# Recognizing a charged, proline-rich surface on a secretion protein

Charged side chains are costly to remove from water unless they find polar partners, while prolines and exposed backbone call for close nonpolar packing and well-placed hydrogen bonds. One site on a bacterial type II secretion system protein E domain-containing protein presents all of these to an antibody Fv.

Target: MGIEGFLVSSSLIGVLAQRLVRVICPKCKEPYAPPQELVDKVPFLADTVTYYGTGCDECRGTGYRGRTGIFELMVITDEIRRLVLERASSDKIRQEAVAGGMQILRESGMQKVKEGDTTIEEVLRVTQEGA

Starting design: VH: EVQLQQSGPELVKPGASVKMSCKASGYTFTRFFLHWVKQKPGQGLEWIGYIFAFNNETKYNEKFKGKATLTSDKSSSTAYMELSSLTSEDSAVYYCARTGKLDYWGQGTLVTVSA VL: DIVMTQSPATLSVTPGDRVSLSCRASQSVEYKLHWYRQKSHESPRLLIKYADDLQSGIPSRFSGSGSGSDFTLSINSVEPEDVGVYYCQNDYGLLLTFGSGTKLEIK

The two are predicted to dock like this:
Amino acid sequence: MGIEGFLVSSSLIGVLAQRLVRVICPKCKEPYAPPQELVDKVPFLADTVTYYGTGCDECRGTGYRGRTGIFELMVITDEIRRLVLERASSDKIRQEAVAGGMQILRESGMQKVKEGDTTIEEVLRVTQEGA
Amino acid sequence: EVQLQQSGPELVKPGASVKMSCKASGYTFTRFFLHWVKQKPGQGLEWIGYIFAFNNETKYNEKFKGKATLTSDKSSSTAYMELSSLTSEDSAVYYCARTGKLDYWGQGTLVTVSA
Amino acid sequence: DIVMTQSPATLSVTPGDRVSLSCRASQSVEYKLHWYRQKSHESPRLLIKYADDLQSGIPSRFSGSGSGSDFTLSINSVEPEDVGVYYCQNDYGLLLTFGSGTKLEIK
């Protein structure tokens, strides 16, 4: 998410990023463990029962039905405004936001995985930058 | 293909213990729950419990707590059930089966408890 | 524990008959209800999963219906190979309970 469009706005109080993930089909939802390669990337999965949809007529075999949002909100603090005025990189502005308590998209998505709403594969799909 | 291969029949004496196995192939053993089911001759099906090899979580039907012990070995993709303090009431076929909808079943292990 | 009640206990039919087997749960199990057929000296075989979803490889004469606490397995034209015992089973809350079974016989 670029922030260059905010360089002159003093009234901006936050920037919201949203991604949609598919929801596990409630009819065929079952407990499951993620593959080891995902556990290696996301350590909390080692102790977490996760879920998936096995596929049924309700979800047309996909295991998913519906979508839900995952979110990242950057509150525009005085320090964030200063970094924008200094023309700091988007990476530096993001680092400051995270240091100030911003939950990034992937963390928001991981909460949905813990709650059994979506799969780890869905969260990684929408939060993974290009290869 | 998914297969659950169970150990062979056991003839055991009352008061002894027996340990049987269920070897999984054709899928990733640690990713699914494995259930154990009892069937006495000419009778219905009783759920014993499950093991989740991923984290070794077990859960038992209250009737089988203290009777059955479920373990697994991830390296060999094998689940085990030990039955203790055997009586004639334990003479049955014992199945392992995969997931809550029991989509794949082992062939069963016959346990005969005889003096 | 959820009690699964099957009826009738035994059903004697003629090939070609349409039959229905009943399964009732003592509380709602939502869609977590599955049906099996067990032929003599064999492991049970999954027929219907999630109340109404026909398992791959099972003939279309089998169907399931219901949700919550009342469920039905139907066979629209019984064939001789359908002889066996039919069980319903729920896995609600990761606990499994079986019904007592319905024995299907050919007259």
């Amino acid at each position: 998410m670029g922030i260059e469009g905010f360089l002159v706005s003093s009234s901006l109080i936050g920037v919201l990023a949203q991604r949609l993930v598919r929801v596990i089909c409630p009819k065929c939802k079952e407990p499951y463990a993620p593959p080891q390669e995902l556990v290696d990337k996301v350590p909390f999965l080692a102790d977490t029962v996760t879920y998936y949809g096995t596929g049924c007529d309700e979800c047309r075999g996909t295991g998913y039905r519906g979508r839900t949002g995952i979110f990242e909100l950057m509150v525009i603090t005085d320090e964030i405004r200063r970094l924008v005025l200094e023309r700091a990189s988007s990476d530096k502005i993001r680092q400051e936001a995270v240091a100030g308590g911003m939950q990034i998209l992937r963390e928001s998505g991981m909460q949905k995985v813990k709650e059994g709403d979506t799969t780890i594969e869905e969260v990684l799909r929408v939060t993974q930058e290009g290869a | 293909e998914v297969q659950l291969q169970q150990s062979g029949p056991e003839l055991v004496k009352p008061g002894a213990s027996v340990k049987m196995s269920c070897k999984a192939s054709g899928y990733t053993f640690t990713r699914f729950f494995l259930h154990w089911v009892k069937q006495k001759p000419g009778q219905g099906l009783e759920w014993i419990g499950y093991i989740f090899a991923f984290n070794n979580e077990t859960k038992y039907n209250e009737k089988f707590k203290g009777k059955a012990t479920l373990t697994s070995d991830k390296s060999s993709s094998t689940a085990y059930m030990e039955l203790s303090s055997l009586t004639s009431e334990d003479s049955a076929v014992y199945y392992c089966a995969r997931t809550g909808k029991l989509d794949y079943w082992g062939q069963g292990t016959l346990v005969t408890v005889s003096a | 524990d959820i009690v699964m009640t099957q009826s009738p206990a035994t059903l004697s039919v003629t090939p070609g008959d349409r039959v229905s087997l009943s399964c009732r749960a003592s509380q709602s199990v939502e869609y977590k209800l599955h049906w099996y057929r067990q032929k003599s000296h064999e492991s049970p075989r999954l027929l219907i999963k999630y109340a109404d979803d026909l398992q791959s490889g099972i003939p279309s004469r089998f169907s399931g219906s219901g949700s919550g606490s009342d469920f039905t397995l139907s066979i629209n034209s019984v064939e001789p190979e359908d002889v066996g015992v039919y069980y319903c089973q729920n896995d609600y809350g990761l606990l499994l309970t079986f019904g007592s079974g319905t024995k299907l016989e050919i007259k």

Structures and outcomes alike are computed rather than measured, with each effect drawn from a comparison of predicted interfaces. Binder residues are labelled VH or VL and numbered sequentially along each chain. Each step is compared with the parent, the best design so far.

## VH CDR3 and the flanking aromatics

Step 1 changes VH phenylalanine 54 to valine and VH threonine 99 to arginine. The predicted effect is negative. In the parent, VH Phe54 rests against target Ala33, Val39 and Ala46, while VH Thr99 grazes target Glu30. The variant cannot be placed reliably, so lost nonpolar coverage and crowding by arginine are only possible explanations.

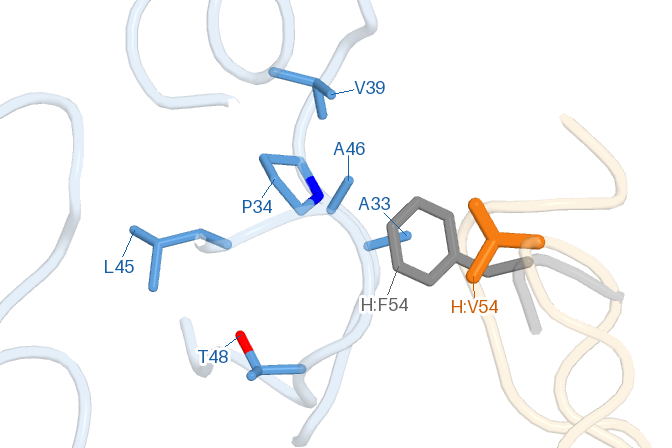
VH phenylalanine 54 to valine near target Ala33, Val39 and Ala46, with the old side chain gray, the new one orange and target residues blue. The close-ups each come from a single predicted structure, whose polar contacts are dashed; the text follows the consensus of the predictions, so the two can differ.

Step 2 changes VH glycine 100 to phenylalanine and VL tyrosine 31 to phenylalanine, with a positive predicted effect. VH Phe100 covers target Pro31, which glycine does not reach, and VL Phe31 adds target Pro26 to its contact with Lys27. Aromatic rings suit proline, and these gains plausibly outweigh lost contacts with target Tyr32 and the Lys29 backbone. This variant becomes the parent.

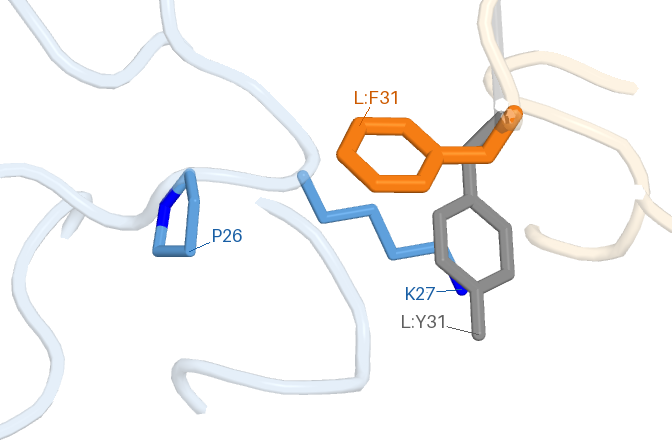
VL tyrosine 31 to phenylalanine beside target Pro26 and Lys27.

Step 3 combines VH threonine 99 to asparagine, VL phenylalanine 31 to glutamate and VL glutamine 55 to glutamate. The predicted effect is neutral, and the parent stays. VL Glu31 gives up target Pro26 but still meets Lys27, whose charge may offer compensation. VH Asn99 only brushes the target, and VL position 55 makes no consistent contact before or after.

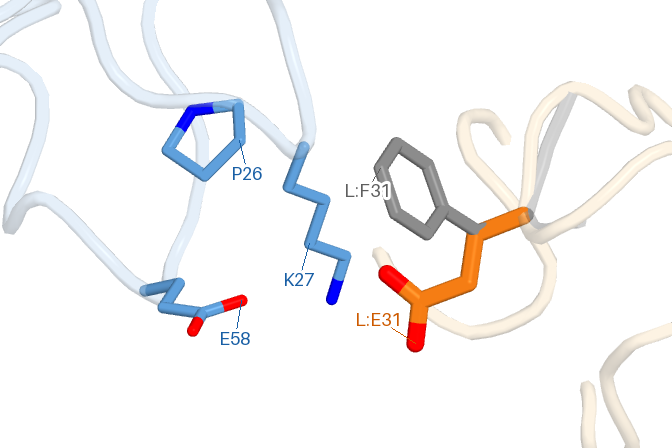
VL phenylalanine 31 to glutamate, with target Pro26, Lys27 and Glu58.

Step 4 changes VH phenylalanine 52 to tyrosine and VL phenylalanine 31 to valine. Here the predicted effect is strongly negative. The parent's VH ring lies against target Tyr32 and Ala33, and its VL ring against target Pro26 and Lys27. An added hydroxyl may fit poorly, or valine may be too short, but no dependable complex emerges to distinguish these possibilities.

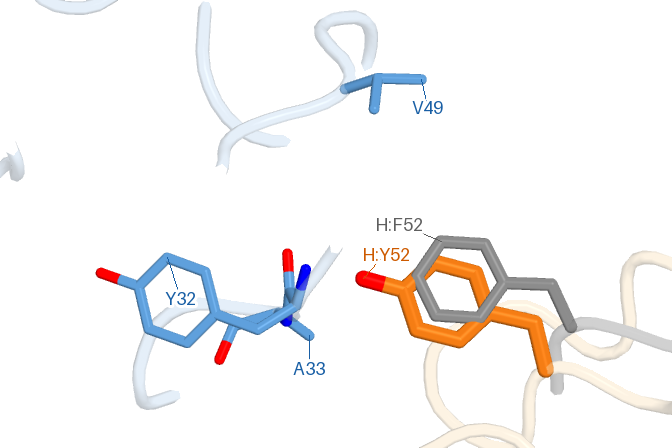
VH phenylalanine 52 to tyrosine near target Tyr32, Ala33 and Val49.

## The CDR1 loops and VL CDR2

In step 5, VH phenylalanine 32 to tyrosine accompanies VL phenylalanine 31 to tyrosine, and the predicted effect is neutral. VH position 32 trades a glancing contact with target Tyr52 for packing against target Tyr32. VL Tyr31 keeps target Lys27 but loses Pro26. The gain and loss may cancel, or both may be minor; neither change is kept.

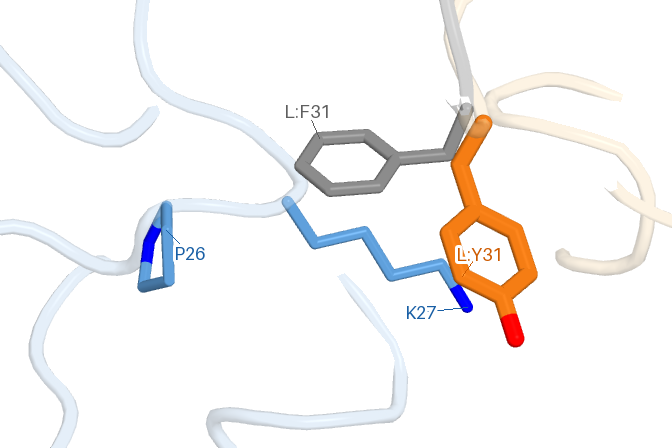
VL phenylalanine 31 to tyrosine beside target Pro26 and Lys27.

Step 6 changes VH arginine 31 to isoleucine and VL aspartate 53 to isoleucine. Its predicted effect is strongly negative. VH Arg31 lies along target Tyr32 and Pro35 and hydrogen-bonds to the Ala33 backbone. VL Asp53 touches target Cys56 and Asp57, bonding to the latter's backbone despite their like charges. Isoleucine offers no side-chain hydrogen bonds, which may explain why the variant has no convincing placement.

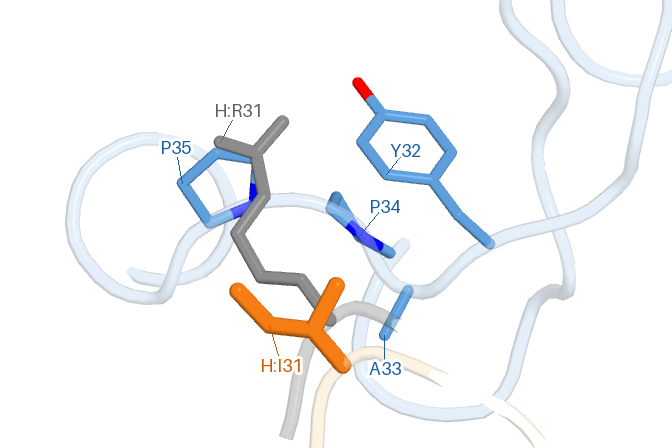
VH arginine 31 to isoleucine alongside target Tyr32, Ala33, Pro34 and Pro35.

Step 7 pairs VH phenylalanine 100 to serine with VL tyrosine 50 to phenylalanine, giving a strongly negative predicted effect. The first removes the ring over target Pro31. The second removes the hydroxyl from a residue that bonds to target Glu30 and Thr54 while resting against Lys27 and Cys28. The resulting geometry is uncertain, and the pair does not establish that either feature is essential alone.

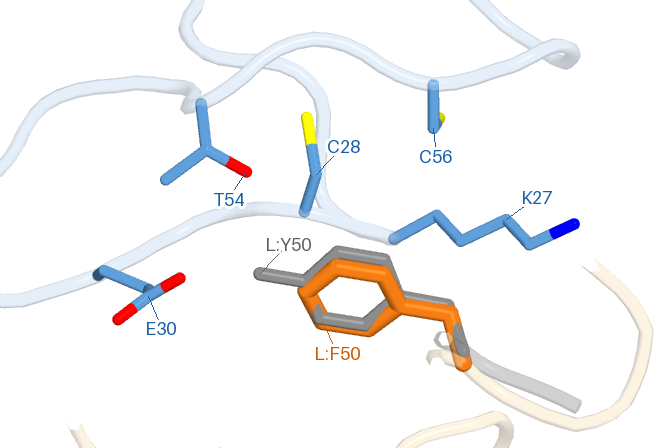
VL tyrosine 50 to phenylalanine among target Lys27, Cys28, Glu30 and Thr54.

## Around target Glu30 and Pro31

Step 8 changes VH phenylalanine 52 to leucine and VH lysine 101 to histidine. The predicted effect is positive, and both changes pass into the parent. VH Leu52 keeps target Ala33 while releasing Tyr32. Where VH Lys101 only skims target Glu30 and Thr54, histidine fits against both and bonds to Glu30 through side chain and backbone. The VH Phe100 backbone also bonds to that glutamate, and VH Phe54 gains target Pro34 and Gln36. Directed hydrogen bonds may serve this carboxylate better than a loosely placed positive charge, though leucine could share the credit.

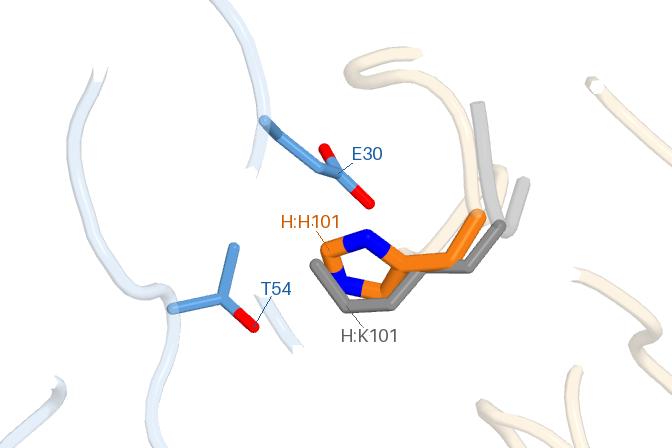
VH lysine 101 to histidine beside target Glu30 and Thr54.

For step 9, VH phenylalanine 32 to tyrosine with VH phenylalanine 33 to isoleucine, the predicted effect is negative. The two positions still meet target Tyr52 and Pro31 respectively, so the contacts do not explain the decline. A branched chain may simply match proline less well than a flat ring does.

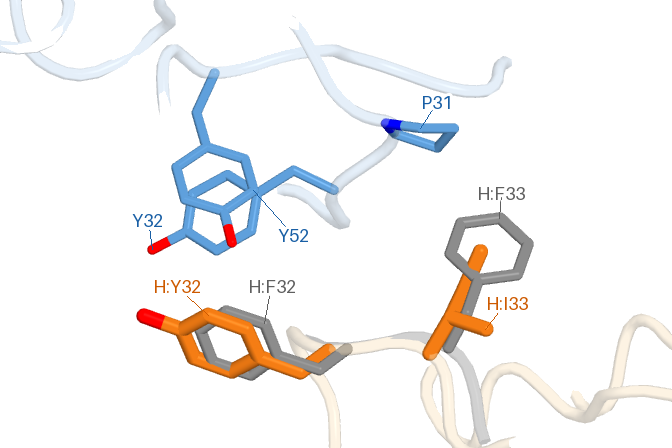
VH phenylalanine 32 to tyrosine and VH phenylalanine 33 to isoleucine, with target Pro31, Tyr32 and Tyr52.

## From target Lys27 to Pro31

Step 10 changes VH threonine 99 to serine and VL aspartate 52 to glutamate, with a neutral predicted effect. Serine, like threonine, makes only slight contact with target Glu30 and Tyr52. VL Glu52 preserves the salt bridge to target Lys27 and escapes the nearby charge of Asp57, while VH Phe32 loses its packing against target Tyr52. The parent is retained.

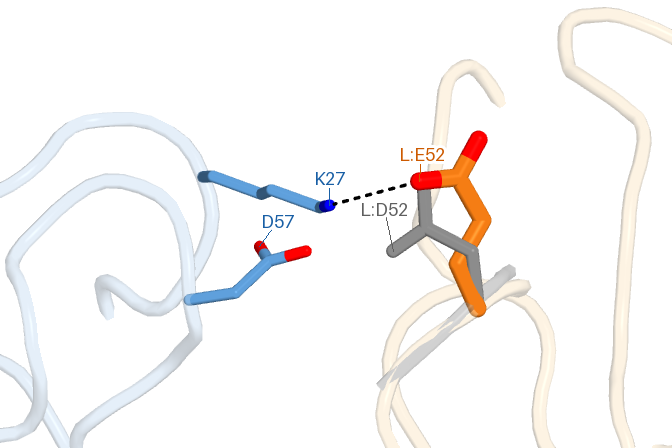
VL aspartate 52 to glutamate near target Lys27 and Asp57.

Step 11 combines VH phenylalanine 33 to tyrosine with VL aspartate 52 to glutamate. Again the predicted effect is neutral. VH Tyr33 keeps target Pro31 and adds Tyr32, the salt bridge survives, and VL Asp53 also pairs with target Lys27. Extra contacts need not bring a net gain, and neither change is carried forward.

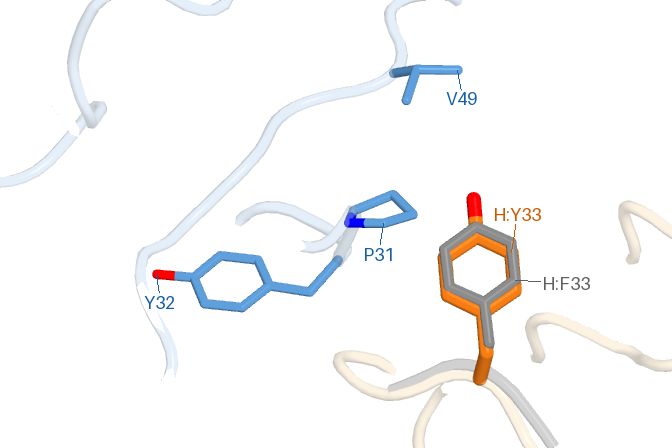
VH phenylalanine 33 to tyrosine near target Pro31, Tyr32 and Val49.

Step 12 changes VH phenylalanine 33 to tyrosine, VH threonine 99 to serine and VL tyrosine 50 to aspartate. A positive predicted effect makes this the new parent. VH Tyr33 stays on target Pro31, and VH Ser99 remains marginal. VL Asp50 keeps only target Cys28, giving up contacts that include tyrosine's hydrogen bonds to Glu30 and Thr54.

The gains appear elsewhere. VH Asn55 bonds to the backbone of target Ala46, and VL Lys32 to that of target Lys29. VH Arg31 reaches target Pro34 but loses a bond to target Tyr32. The Fv may be settling differently, although no single change can be credited.

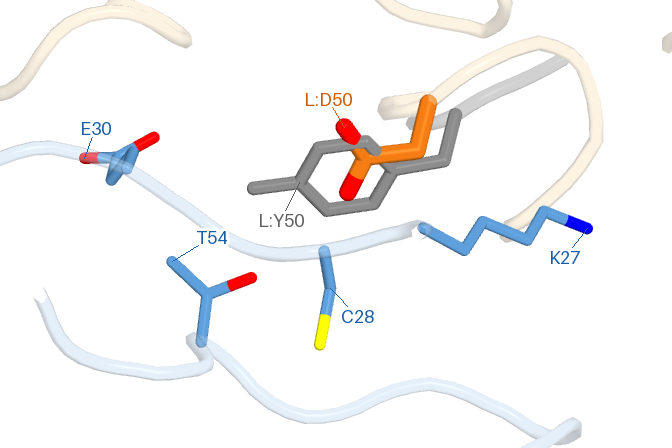
VL tyrosine 50 to aspartate among target Lys27, Cys28, Glu30 and Thr54.

## The rings facing the proline-rich segment

Step 13 changes VH phenylalanine 100 to glycine and VL phenylalanine 31 to tyrosine, and the predicted effect is negative. Glycine retains the backbone bond to target Glu30 but loses packing against Glu30 and Pro31, and the bond from VH Asn55 to target Ala46 disappears. VL Tyr31 still meets target Lys27, so the missing VH ring seems the likelier cause.

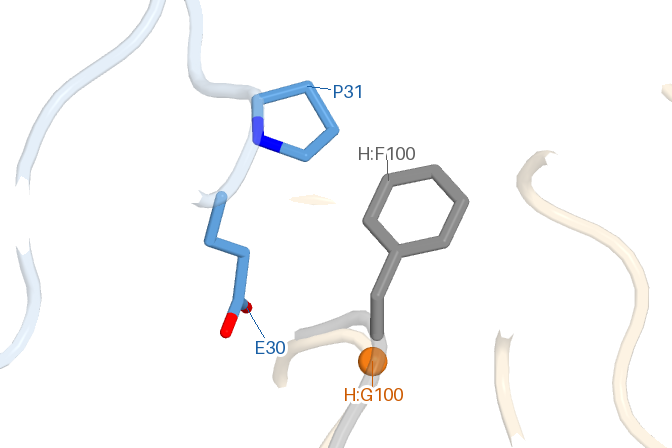
VH phenylalanine 100 to glycine beside target Glu30 and Pro31.

Step 14 changes VH phenylalanine 54 to tyrosine and VH phenylalanine 100 to tyrosine. The predicted effect is strongly negative, with no trustworthy arrangement of the complex. In the parent, VH Phe54 nestles among target Ala33, Pro34, Gln36, Val39 and Leu45, while VH Phe100 covers target Glu30 and Pro31. Either site may lack room or a polar partner for a hydroxyl.

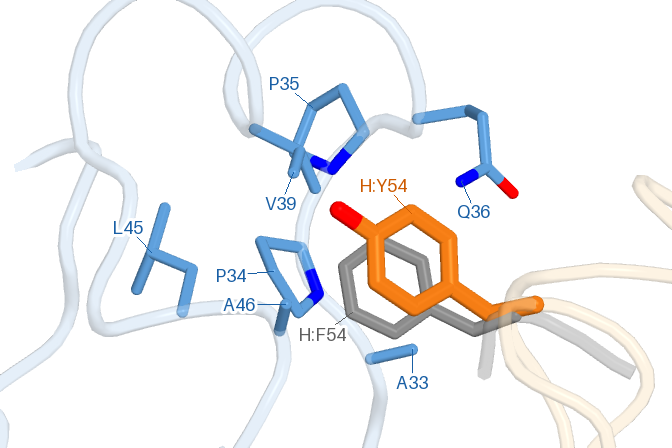
VH phenylalanine 54 to tyrosine, laid onto the parent's pose, with target Ala33, Pro34, Gln36, Val39 and Leu45.

## The interface as a whole

The best design comes from step 12 and retains the changes of steps 2 and 8. It is predicted to be far better than the start, and its interface is modelled with moderate confidence.

Final design: VH: EVQLQQSGPELVKPGASVKMSCKASGYTFTRFYLHWVKQKPGQGLEWIGYILAFNNETKYNEKFKGKATLTSDKSSSTAYMELSSLTSEDSAVYYCARSFHLDYWGQGTLVTVSA VL: DIVMTQSPATLSVTPGDRVSLSCRASQSVEFKLHWYRQKSHESPRLLIKDADDLQSGIPSRFSGSGSGSDFTLSINSVEPEDVGVYYCQNDYGLLLTFGSGTKLEIK

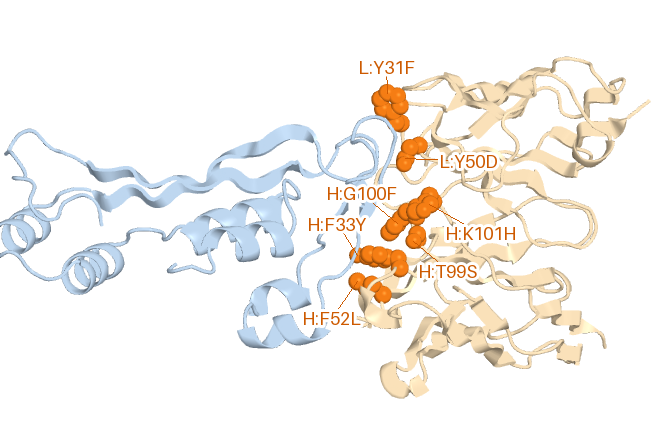
The final complex, with the target pale blue, the binder pale orange and side chains that differ from the start as orange spheres.

The predictions favor aromatic rings at VH 33 and 100 against target Pro31, phenylalanine at VH 54 in the largely nonpolar patch around target Val39, and leucine at VH 52 beside target Ala33. For polar recognition, they favor VH His101 at target Glu30, an acid of either length at VL 52 facing target Lys27, and backbone hydrogen bonds from VH Arg31, VH Asn55 and VL Lys32. VL 50 accommodates a small acid, while VL 31 and VH 99 allow some variation.

Because the changes come in groups, the cautions are provisional. The predictions favor avoiding smaller side chains at VH 33, 54 and 100, added hydroxyls on rings at VH 52, 54 and 100, arginine at VH 99, valine at VL 31, and nonpolar replacements at VH 31 and VL 53.